# Mutating an antibody Fv against an archaeal HicB antitoxin

The target was a HicB family antitoxin from an archaeal type II toxin-antitoxin system.

Target sequence: MVRCIYAYTVEKLYDNYIVYFPDVNGCEAIIPSKFDILGVASTILGDHLSYLLKSNTQIPNPKYKPRPKTLDNIVDITFD

Starting Fv, numbered sequentially along each chain: VH: QVQLQQSGAELAKPGASVNLSCKASGYNFFTYHIHWVKQRPGQGLEWIGYILPFLDDKSYNQQFKDKATLTADKSSSTAYMQLSRLTYEDSSVYYCARLIIIREYRTAVLDVWGTGTTVTVSS VL: DVLMTQIPLSLPVSLGDQASISCRSSQNLVDSDGDNQLEWYLQKPGQSPKLLIYKVSIRASGVPDRFSGSGSGTDFTLKISRVEAEDLGVYYCFQGLHLPPTFGSGTKLEIK

The two are predicted to dock like this:
Amino acid sequence: MVRCIYAYTVEKLYDNYIVYFPDVNGCEAIIPSKFDILGVASTILGDHLSYLLKSNTQIPNPKYKPRPKTLDNIVDITFD
Amino acid sequence: QVQLQQSGAELAKPGASVNLSCKASGYNFFTYHIHWVKQRPGQGLEWIGYILPFLDDKSYNQQFKDKATLTADKSSSTAYMQLSRLTYEDSSVYYCARLIIIREYRTAVLDVWGTGTTVTVSS
Amino acid sequence: DVLMTQIPLSLPVSLGDQASISCRSSQNLVDSDGDNQLEWYLQKPGQSPKLLIYKVSIRASGVPDRFSGSGSGTDFTLKISRVEAEDLGVYYCFQGLHLPPTFGSGTKLEIK
Repeated sequence: MVRCIYAYTVEKLYDNYIVYFPDVNGCEAIIPSKFDILGVASTILGDHLSYLLKSNTQIPNPKYKPRPKTLDNIVDITFD
Repeated sequence: QVQLQQSGAELAKPGASVNLSCKASGYNFFTYHIHWVKQRPGQGLEWIGYILPFLDDKSYNQQFKDKATLTADKSSSTAYMQLSRLTYEDSSVYYCARLIIIREYRTAVLDVWGTGTTVTVSS
Repeated sequence: DVLMTQIPLSLPVSLGDQASISCRSSQNLVDSDGDNQLEWYLQKPGQSPKLLIYKVSIRASGVPDRFSGSGSGTDFTLKISRVEAEDLGVYYCFQGLHLPPTFGSGTKLEIK
């Protein structure tokens, strides 16, 4: 059981958001702007970390901090 | 290496349905769009629609909304397209393609295309 | 729907020639940031389409610098400075800014 806090960035692209985890390579999504950002970020992080574990890929250490006055935020996650 | 492997050729009669598959490997399938494109023999490319698997979010070209049904299965990393009520005009090669994000340039592109599935509708 | 018209439909060349393909859109392809959103794809014989260029002029990874794109608004051009055998096939321009996304009619680059 490992507990980590990963930051994500949010960029707007037309009617979509790009949600991206700087510390987790390949953990990103482009989603319609109607979807809840934190809910999506939590889901894609959990899914991607499970994918990395199944692929025997090392789980990255969190380093990135959310940018102030942006939609950036964190996901606090526990995984095996 | 990222790959999209599509199912084999389909031969069908008018009025039938077919289910085309697109199996992803080499990346996390669940969080990226899969787009579908039709190519009639000797003709150009037509966009059919996309699915975003983890949200089950779909968008269809209006021309195909009563023809194509897009689904995805996380456990097999496979996207599906069902074509219904087939006619001779549905005889084509069908491609799936992955949409990736190029954040540096604030855009998204179809960077990897599947191998294509030929559907032939004949009586 | 945005109509994408390519000229010529067929472009016979000799190896080493320069080639130029035109794409015209029925609507402006400028996004809200002021950037033009146009892509070029190559489909070699018997293969799936492959991305060559995005945002008018940016080459995809692994695409040789003999390929260049230019244009703005509704008029765009793909140039190949010295055609090689591996460049033969059908070139499509593409826009994904306006729904539905649409492809050009295609330009077949072939040997004279």

All structures and binding outcomes here were computed, not measured.

## Variant 1

Under heavy-chain D57Y, the interface was predicted to become stronger. This CDR-H2 aspartate had rested against the target's P32 and F35; tyrosine kept both and also reached K34. An aromatic ring probably suited the proline and phenylalanine better than a carboxylate did. The variant became the parent sequence.

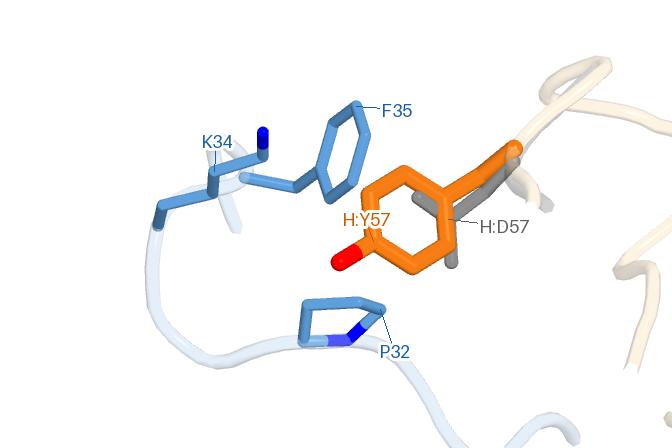
Heavy-chain D57Y beside target P32, K34 and F35, with the old side chain gray, the new one orange and target residues blue. Only one of the repeated predictions is pictured each time, with dashes for its possible hydrogen bonds; only those that persist from model to model count as bonds in the text.

## Variant 2

Versus the parent sequence, heavy-chain F54L/L55Q was probably a far weaker binder. In CDR-H2, F54 had covered the target's A29, I31, V40, T43 and I44, whereas leucine reached only T43 and I44. Glutamine at 55 kept target F35 and V40 but lost I31, and heavy-chain N28 lost its hydrogen bond to target D47. Less coverage and a polar amide on this hydrophobic patch may together have explained the drop. Neither mutation was kept.

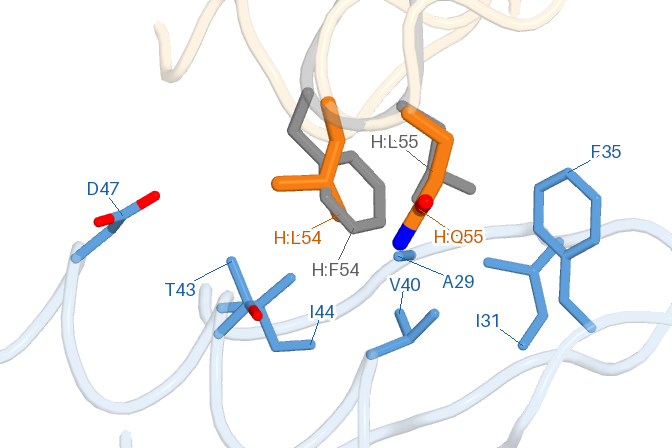
Heavy-chain F54L/L55Q with target A29, I31, F35, V40, T43, I44 and D47.

## Variant 3

Once heavy-chain L55V and light-chain Q37V were made, the Fv was expected to grip more loosely than the parent sequence. The shorter valine at 55 retained only target F35, giving up I31 and V40. Valine at 37, in CDR-L1, still touched target Y14 but could not replace glutamine's hydrogen bond to it. The salt bridge from heavy-chain framework K74 to target D47 also disappeared. Any of these losses could have contributed, and the pair was dropped.

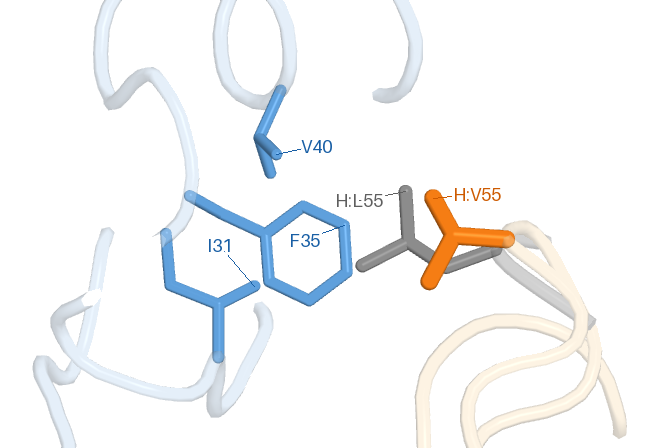
Heavy-chain L55V with target I31, F35 and V40.

## Variant 4

With heavy-chain N28Y and light-chain L97G, the modelled interface grew stronger. Tyrosine at 28, in CDR-H1, preserved the hydrogen bond to target D47 and lay against D47 and Y51. Glycine at 97, in CDR-L3, gave up most of leucine's contact with target Y14, but light-chain H98 now met that ring and the light-chain L29 backbone hydrogen-bonded to it. Light-chain Q37 traded its Y14 hydrogen bond for contact with target L13, and heavy-chain L55 lost target I31.

The gain may have come from the added ring, from Y14 settling into freed space, or both. The two mutations entered the parent sequence.

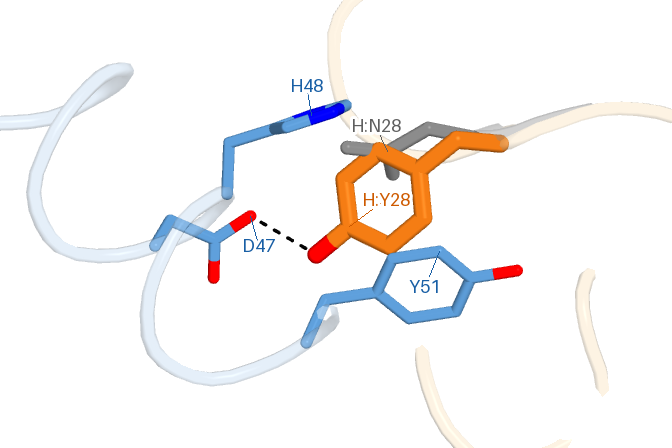
Heavy-chain N28Y with target D47, H48 and Y51.

## Variant 5

Compared with the parent sequence, light-chain D31F/G97M was probably an equally good binder. Phenylalanine extended the CDR-L1 aspartate's contact with target Y14 to L13, and methionine reached Y14 where glycine had hardly done so. Light-chain Q37 switched back from target L13 to its Y14 hydrogen bond, while light-chain L29 and H98 lost their Y14 contacts. One arrangement apparently replaced another of similar worth, and the parent sequence stayed.

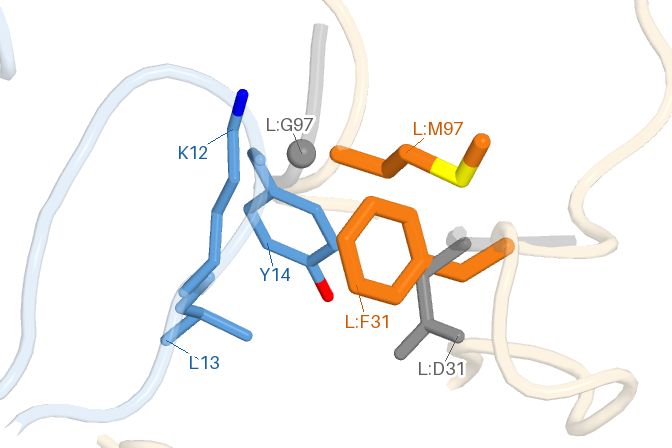
Light-chain D31F/G97M with target K12, L13 and Y14.

## Variant 6

Light-chain D31L left the predicted grip about as tight as before. Leucine touched target Y14 as aspartate had, while light-chain L29 and H98 lost their contacts with it. The position seemed not to need its charge, but leucine was not adopted.

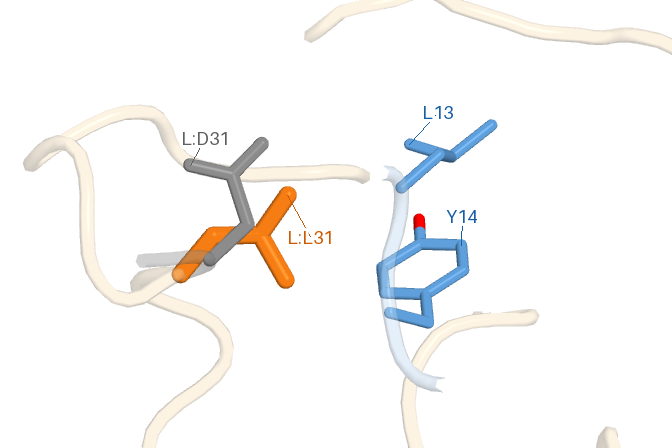
Light-chain D31L with target L13 and Y14.

## Variant 7

Under light-chain D31P/H98D, the computed interface became neither stronger nor weaker. Proline only grazed target Y14, aspartate at 98 lost histidine's contact with it, and the light-chain L29 backbone bond disappeared. These contacts around Y14 evidently counted for little. The parent sequence was unchanged.

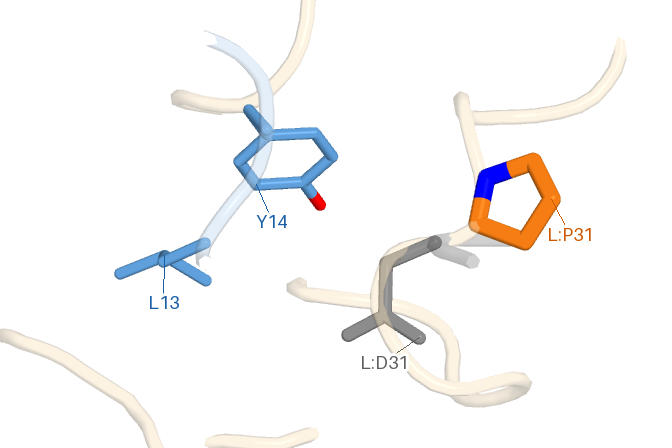
Light-chain D31P with target L13 and Y14.

## Variant 8

The heavy-chain Y32K variant probably bound about as well as the parent sequence. The CDR-H1 tyrosine had touched and hydrogen-bonded to target E28. Lysine stayed against E28 but bonded to the target's G26 backbone instead, with no salt bridge despite the opposite charges. Light-chain H98 lost target Y14. The hydrogen bonds appeared to be an even trade, and tyrosine was retained.

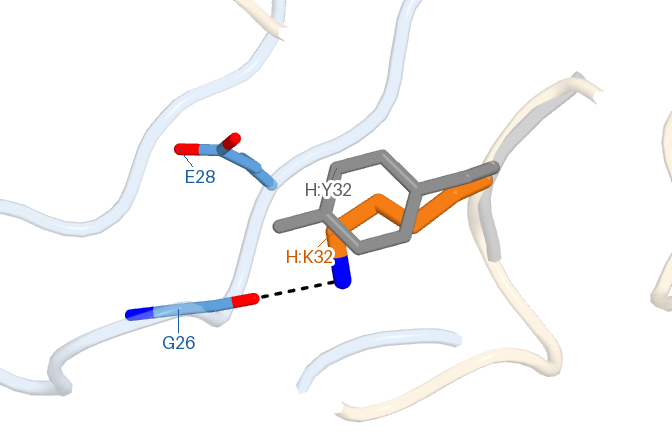
Heavy-chain Y32K with target G26 and E28.

## Variant 9

Once heavy-chain Y28N/F30N/R106H was introduced, the Fv was predicted to hold the target more loosely. Neither CDR-H1 asparagine made lasting contact, so Y28's hold on target D47 and Y51 vanished, along with F30's faint touch on D47. In CDR-H3, histidine still met target E11 but lost arginine's salt bridge. Heavy-chain K74 lost its bridge to target D47, and light-chain D33 now sat near the like-charged E11. Poorer charge pairing plausibly contributed, though no mutation was isolated. All were discarded.

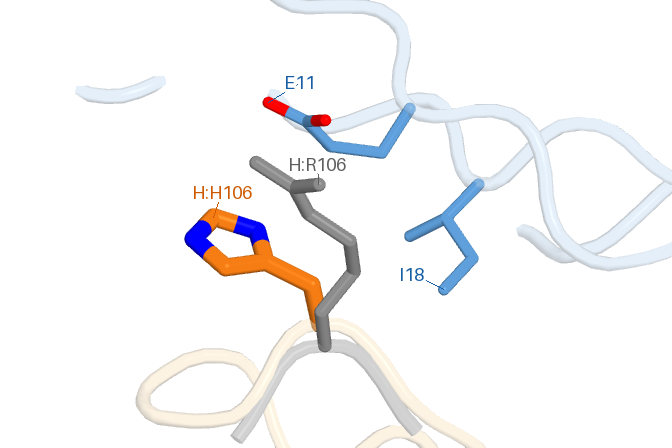
Heavy-chain R106H with target E11 and I18.

## Variant 10

With heavy-chain Y28N/T31I and light-chain D33Y, the interface was predicted to strengthen. This time N28 hydrogen-bonded to target D47 and H48 and rested against H48 and Y51. Isoleucine at 31, also in CDR-H1, gave up threonine's bond to the target's E28 backbone but added H48 to its I44 contact. The heavy-chain Y27 backbone gained a bond to target Y51, while heavy-chain I101 lost target A29.

In CDR-L1, D33 had made no lasting contact, whereas tyrosine hydrogen-bonded to target E11 and the K12 backbone. A neutral donor probably suited this acidic site better, and isoleucine may have seated CDR-H1 against the target helix. Their shares could not be separated, and the whole set became the parent sequence.

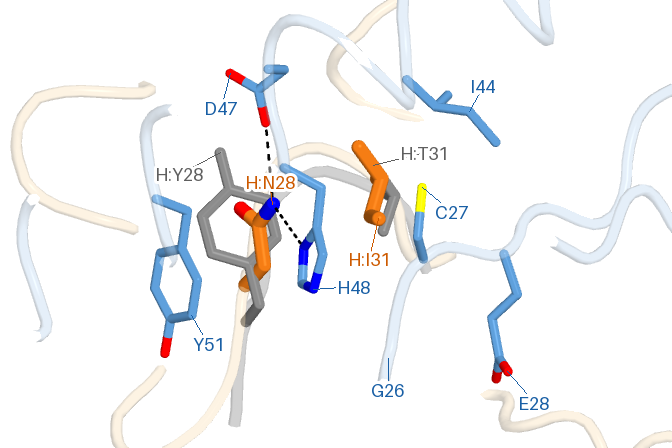
Heavy-chain T31I/Y28N with target E28, I44, D47, H48 and Y51.

## Variant 11

Against the parent sequence, heavy-chain L52Y with light-chain G97V was probably the weaker binder. The CDR-H2 leucine had touched target I31; tyrosine instead met I30 and P32 and bonded to the I30 backbone. Valine, like glycine, scarcely reached target Y14. Heavy-chain R103 gained a salt bridge to target E28 and light-chain L99 reached target D15, but heavy-chain Y27 and N28 lost their hydrogen bonds to the helix. The bulkier residues may have shifted the Fv, and neither was kept.

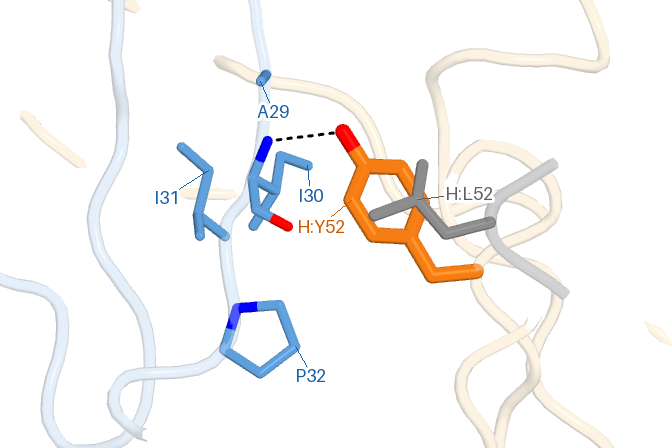
Heavy-chain L52Y with target A29, I30, I31 and P32.

## Variant 12

After heavy-chain N28D and light-chain V30I, the expected grip was looser. Aspartate lost all of asparagine's contacts with target D47, H48 and Y51, and heavy-chain Y27, F30 and I31 also lost contacts with that helix. Heavy-chain L55 and I101 regained target I31 and A29, respectively. CDR-L1 position 30 only brushed target Y14 with either side chain, so repulsion between the new aspartate and D47 seemed the likelier cause. The pair was set aside.

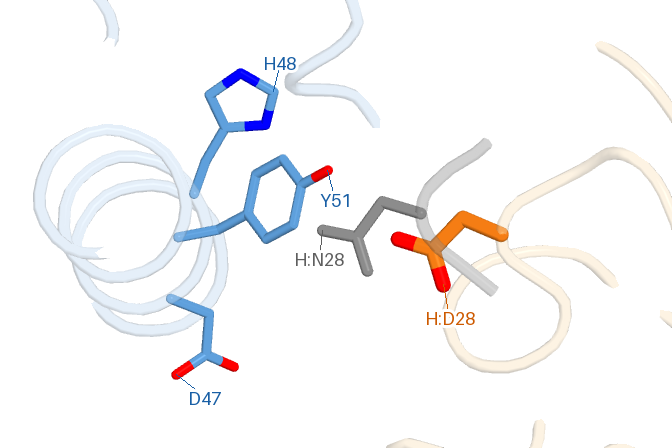
Heavy-chain N28D with target D47, H48 and Y51.

## Variant 13

Under heavy-chain F30W/L52F and light-chain Y33H, the modelled interface weakened. Tryptophan made less contact with target D47 than F30 had. Phenylalanine at 52 added target P32 to I31, but heavy-chain F54 shifted from target A29 and V40 toward D47. Histidine kept the bond to the target's K12 backbone but not to E11, and light-chain H98 lost target Y14. Crowding in CDR-H2 or the missing E11 bond could have been responsible. The parent sequence stood.

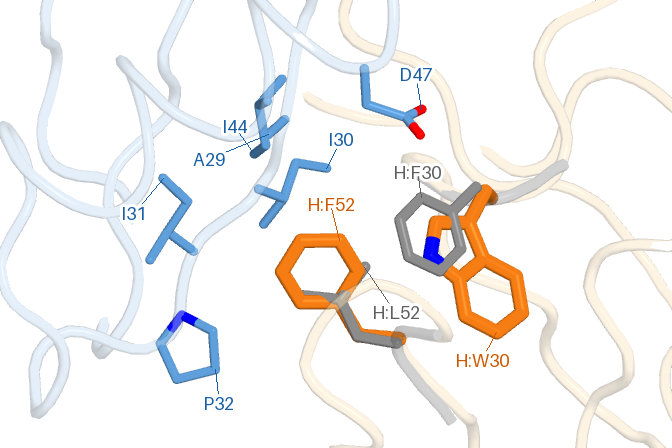
Heavy-chain L52F/F30W with target A29, I30, I31, P32, I44 and D47.

## Variant 14

Relative to the parent sequence, heavy-chain Y27K/I31V was probably a much weaker binder. Lysine touched target Y51 but lacked Y27's backbone bond to it. Valine, a carbon shorter than isoleucine, lost target H48 and only skimmed I44 and E28 through I30. Heavy-chain N28 lost target Y51 and its D47 bond, and heavy-chain F30 lost D47. CDR-H1 appeared to have loosened from the helix, outweighing the return of heavy-chain L55 to target I31 and heavy-chain I101 to target A29. Both mutations were dropped.

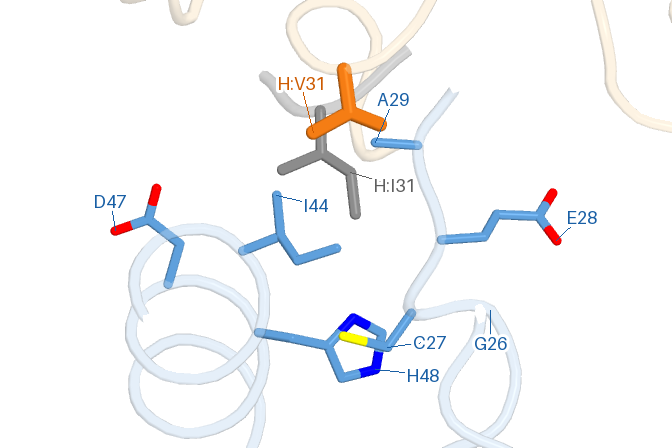
Heavy-chain I31V with target E28, A29, I44, D47 and H48.

## Variant 15

Once heavy-chain F30S/F54I and light-chain P101A were made, the predicted grip was about as tight as the parent's. Serine hardly reached target D47, which F30 had touched. Isoleucine kept target T43 and I44 and added D47, but left A29, I31 and V40. CDR-L3 position 101 stayed clear of the target. Heavy-chain I101 regained target A29, while heavy-chain Y27, I31 and L52 each lost contact.

The contacts did not explain why these losses were tolerated, but position 54 evidently did not require a ring. The variant was not carried forward.

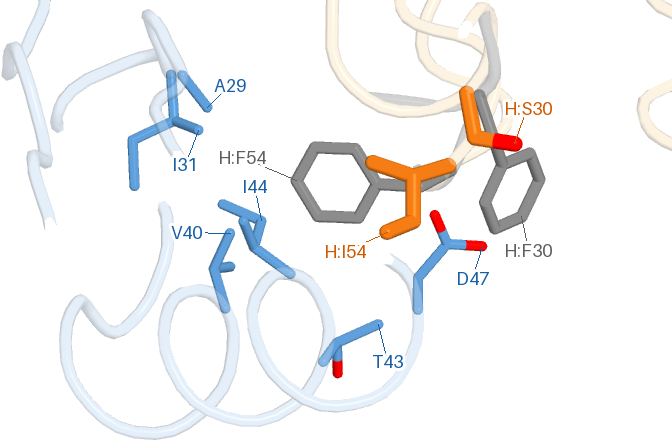
Heavy-chain F54I/F30S with target A29, I31, V40, T43, I44 and D47.

## Variant 16

With light-chain D31F alone, the computed interface was essentially as strong as before. Aspartate had touched target L13 and Y14, whereas phenylalanine met only Y14. Light-chain L29 and H98 lost Y14, and light-chain Q37 lost L13. These contacts again seemed dispensable, and the parent sequence was retained.

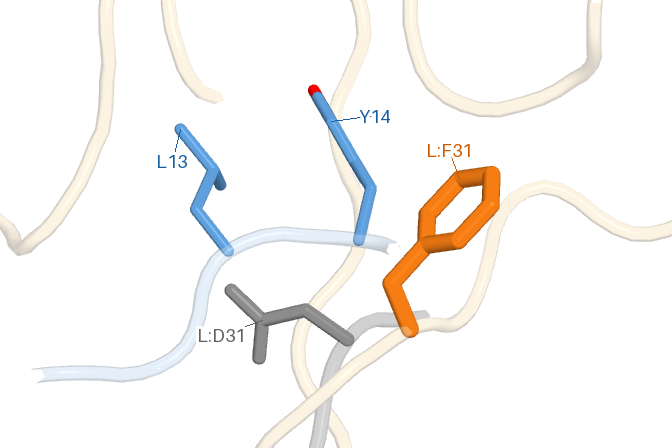
Light-chain D31F with target L13 and Y14.

## The final design

Variant 10 was the best overall, carrying heavy-chain T31I/D57Y and light-chain D33Y/L97G, with heavy-chain 28 back to asparagine. It was predicted to bind far better than the starting Fv, through a confidently modelled interface.

Final sequence: VH: QVQLQQSGAELAKPGASVNLSCKASGYNFFIYHIHWVKQRPGQGLEWIGYILPFLDYKSYNQQFKDKATLTADKSSSTAYMQLSRLTYEDSSVYYCARLIIIREYRTAVLDVWGTGTTVTVSS VL: DVLMTQIPLSLPVSLGDQASISCRSSQNLVDSYGDNQLEWYLQKPGQSPKLLIYKVSIRASGVPDRFSGSGSGTDFTLKISRVEAEDLGVYYCFQGGHLPPTFGSGTKLEIK

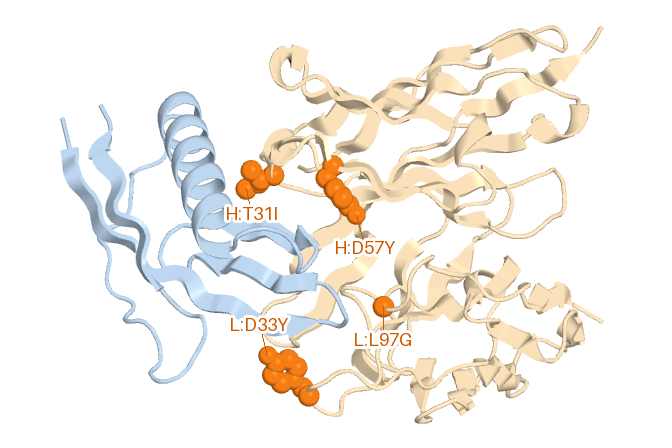
The final complex, with the target pale blue, the Fv pale orange and side chains that differ from the start as orange spheres.

## What this target wanted

The predictions favored CDR-H1 seated against the target helix bearing I44, D47, H48 and Y51. That meant isoleucine at heavy-chain 31 and a neutral hydrogen-bonding residue, asparagine or tyrosine depending on context, at 28. Variants carrying N28D or Y27K/I31V lost ground.

Over the target's hydrophobic patch from I31 to I44, they favored leucines at heavy-chain 52 and 55, phenylalanine or isoleucine at 54, and tyrosine at 57, the only mutation shown to help alone. Rings at 52 and shorter or polar residues at 55 appeared best avoided, although each was tested alongside other changes.

The target's acids were best met by positive charges or neutral donors: heavy-chain K74 at D47, heavy-chain Y32 at E28, and heavy-chain R106 and light-chain Y33 at E11. Around target Y14, glycine at light-chain 97 accompanied a gain, but light-chain 31 tolerated varied side chains, and extra hydrophobic bulk there brought no predicted benefit.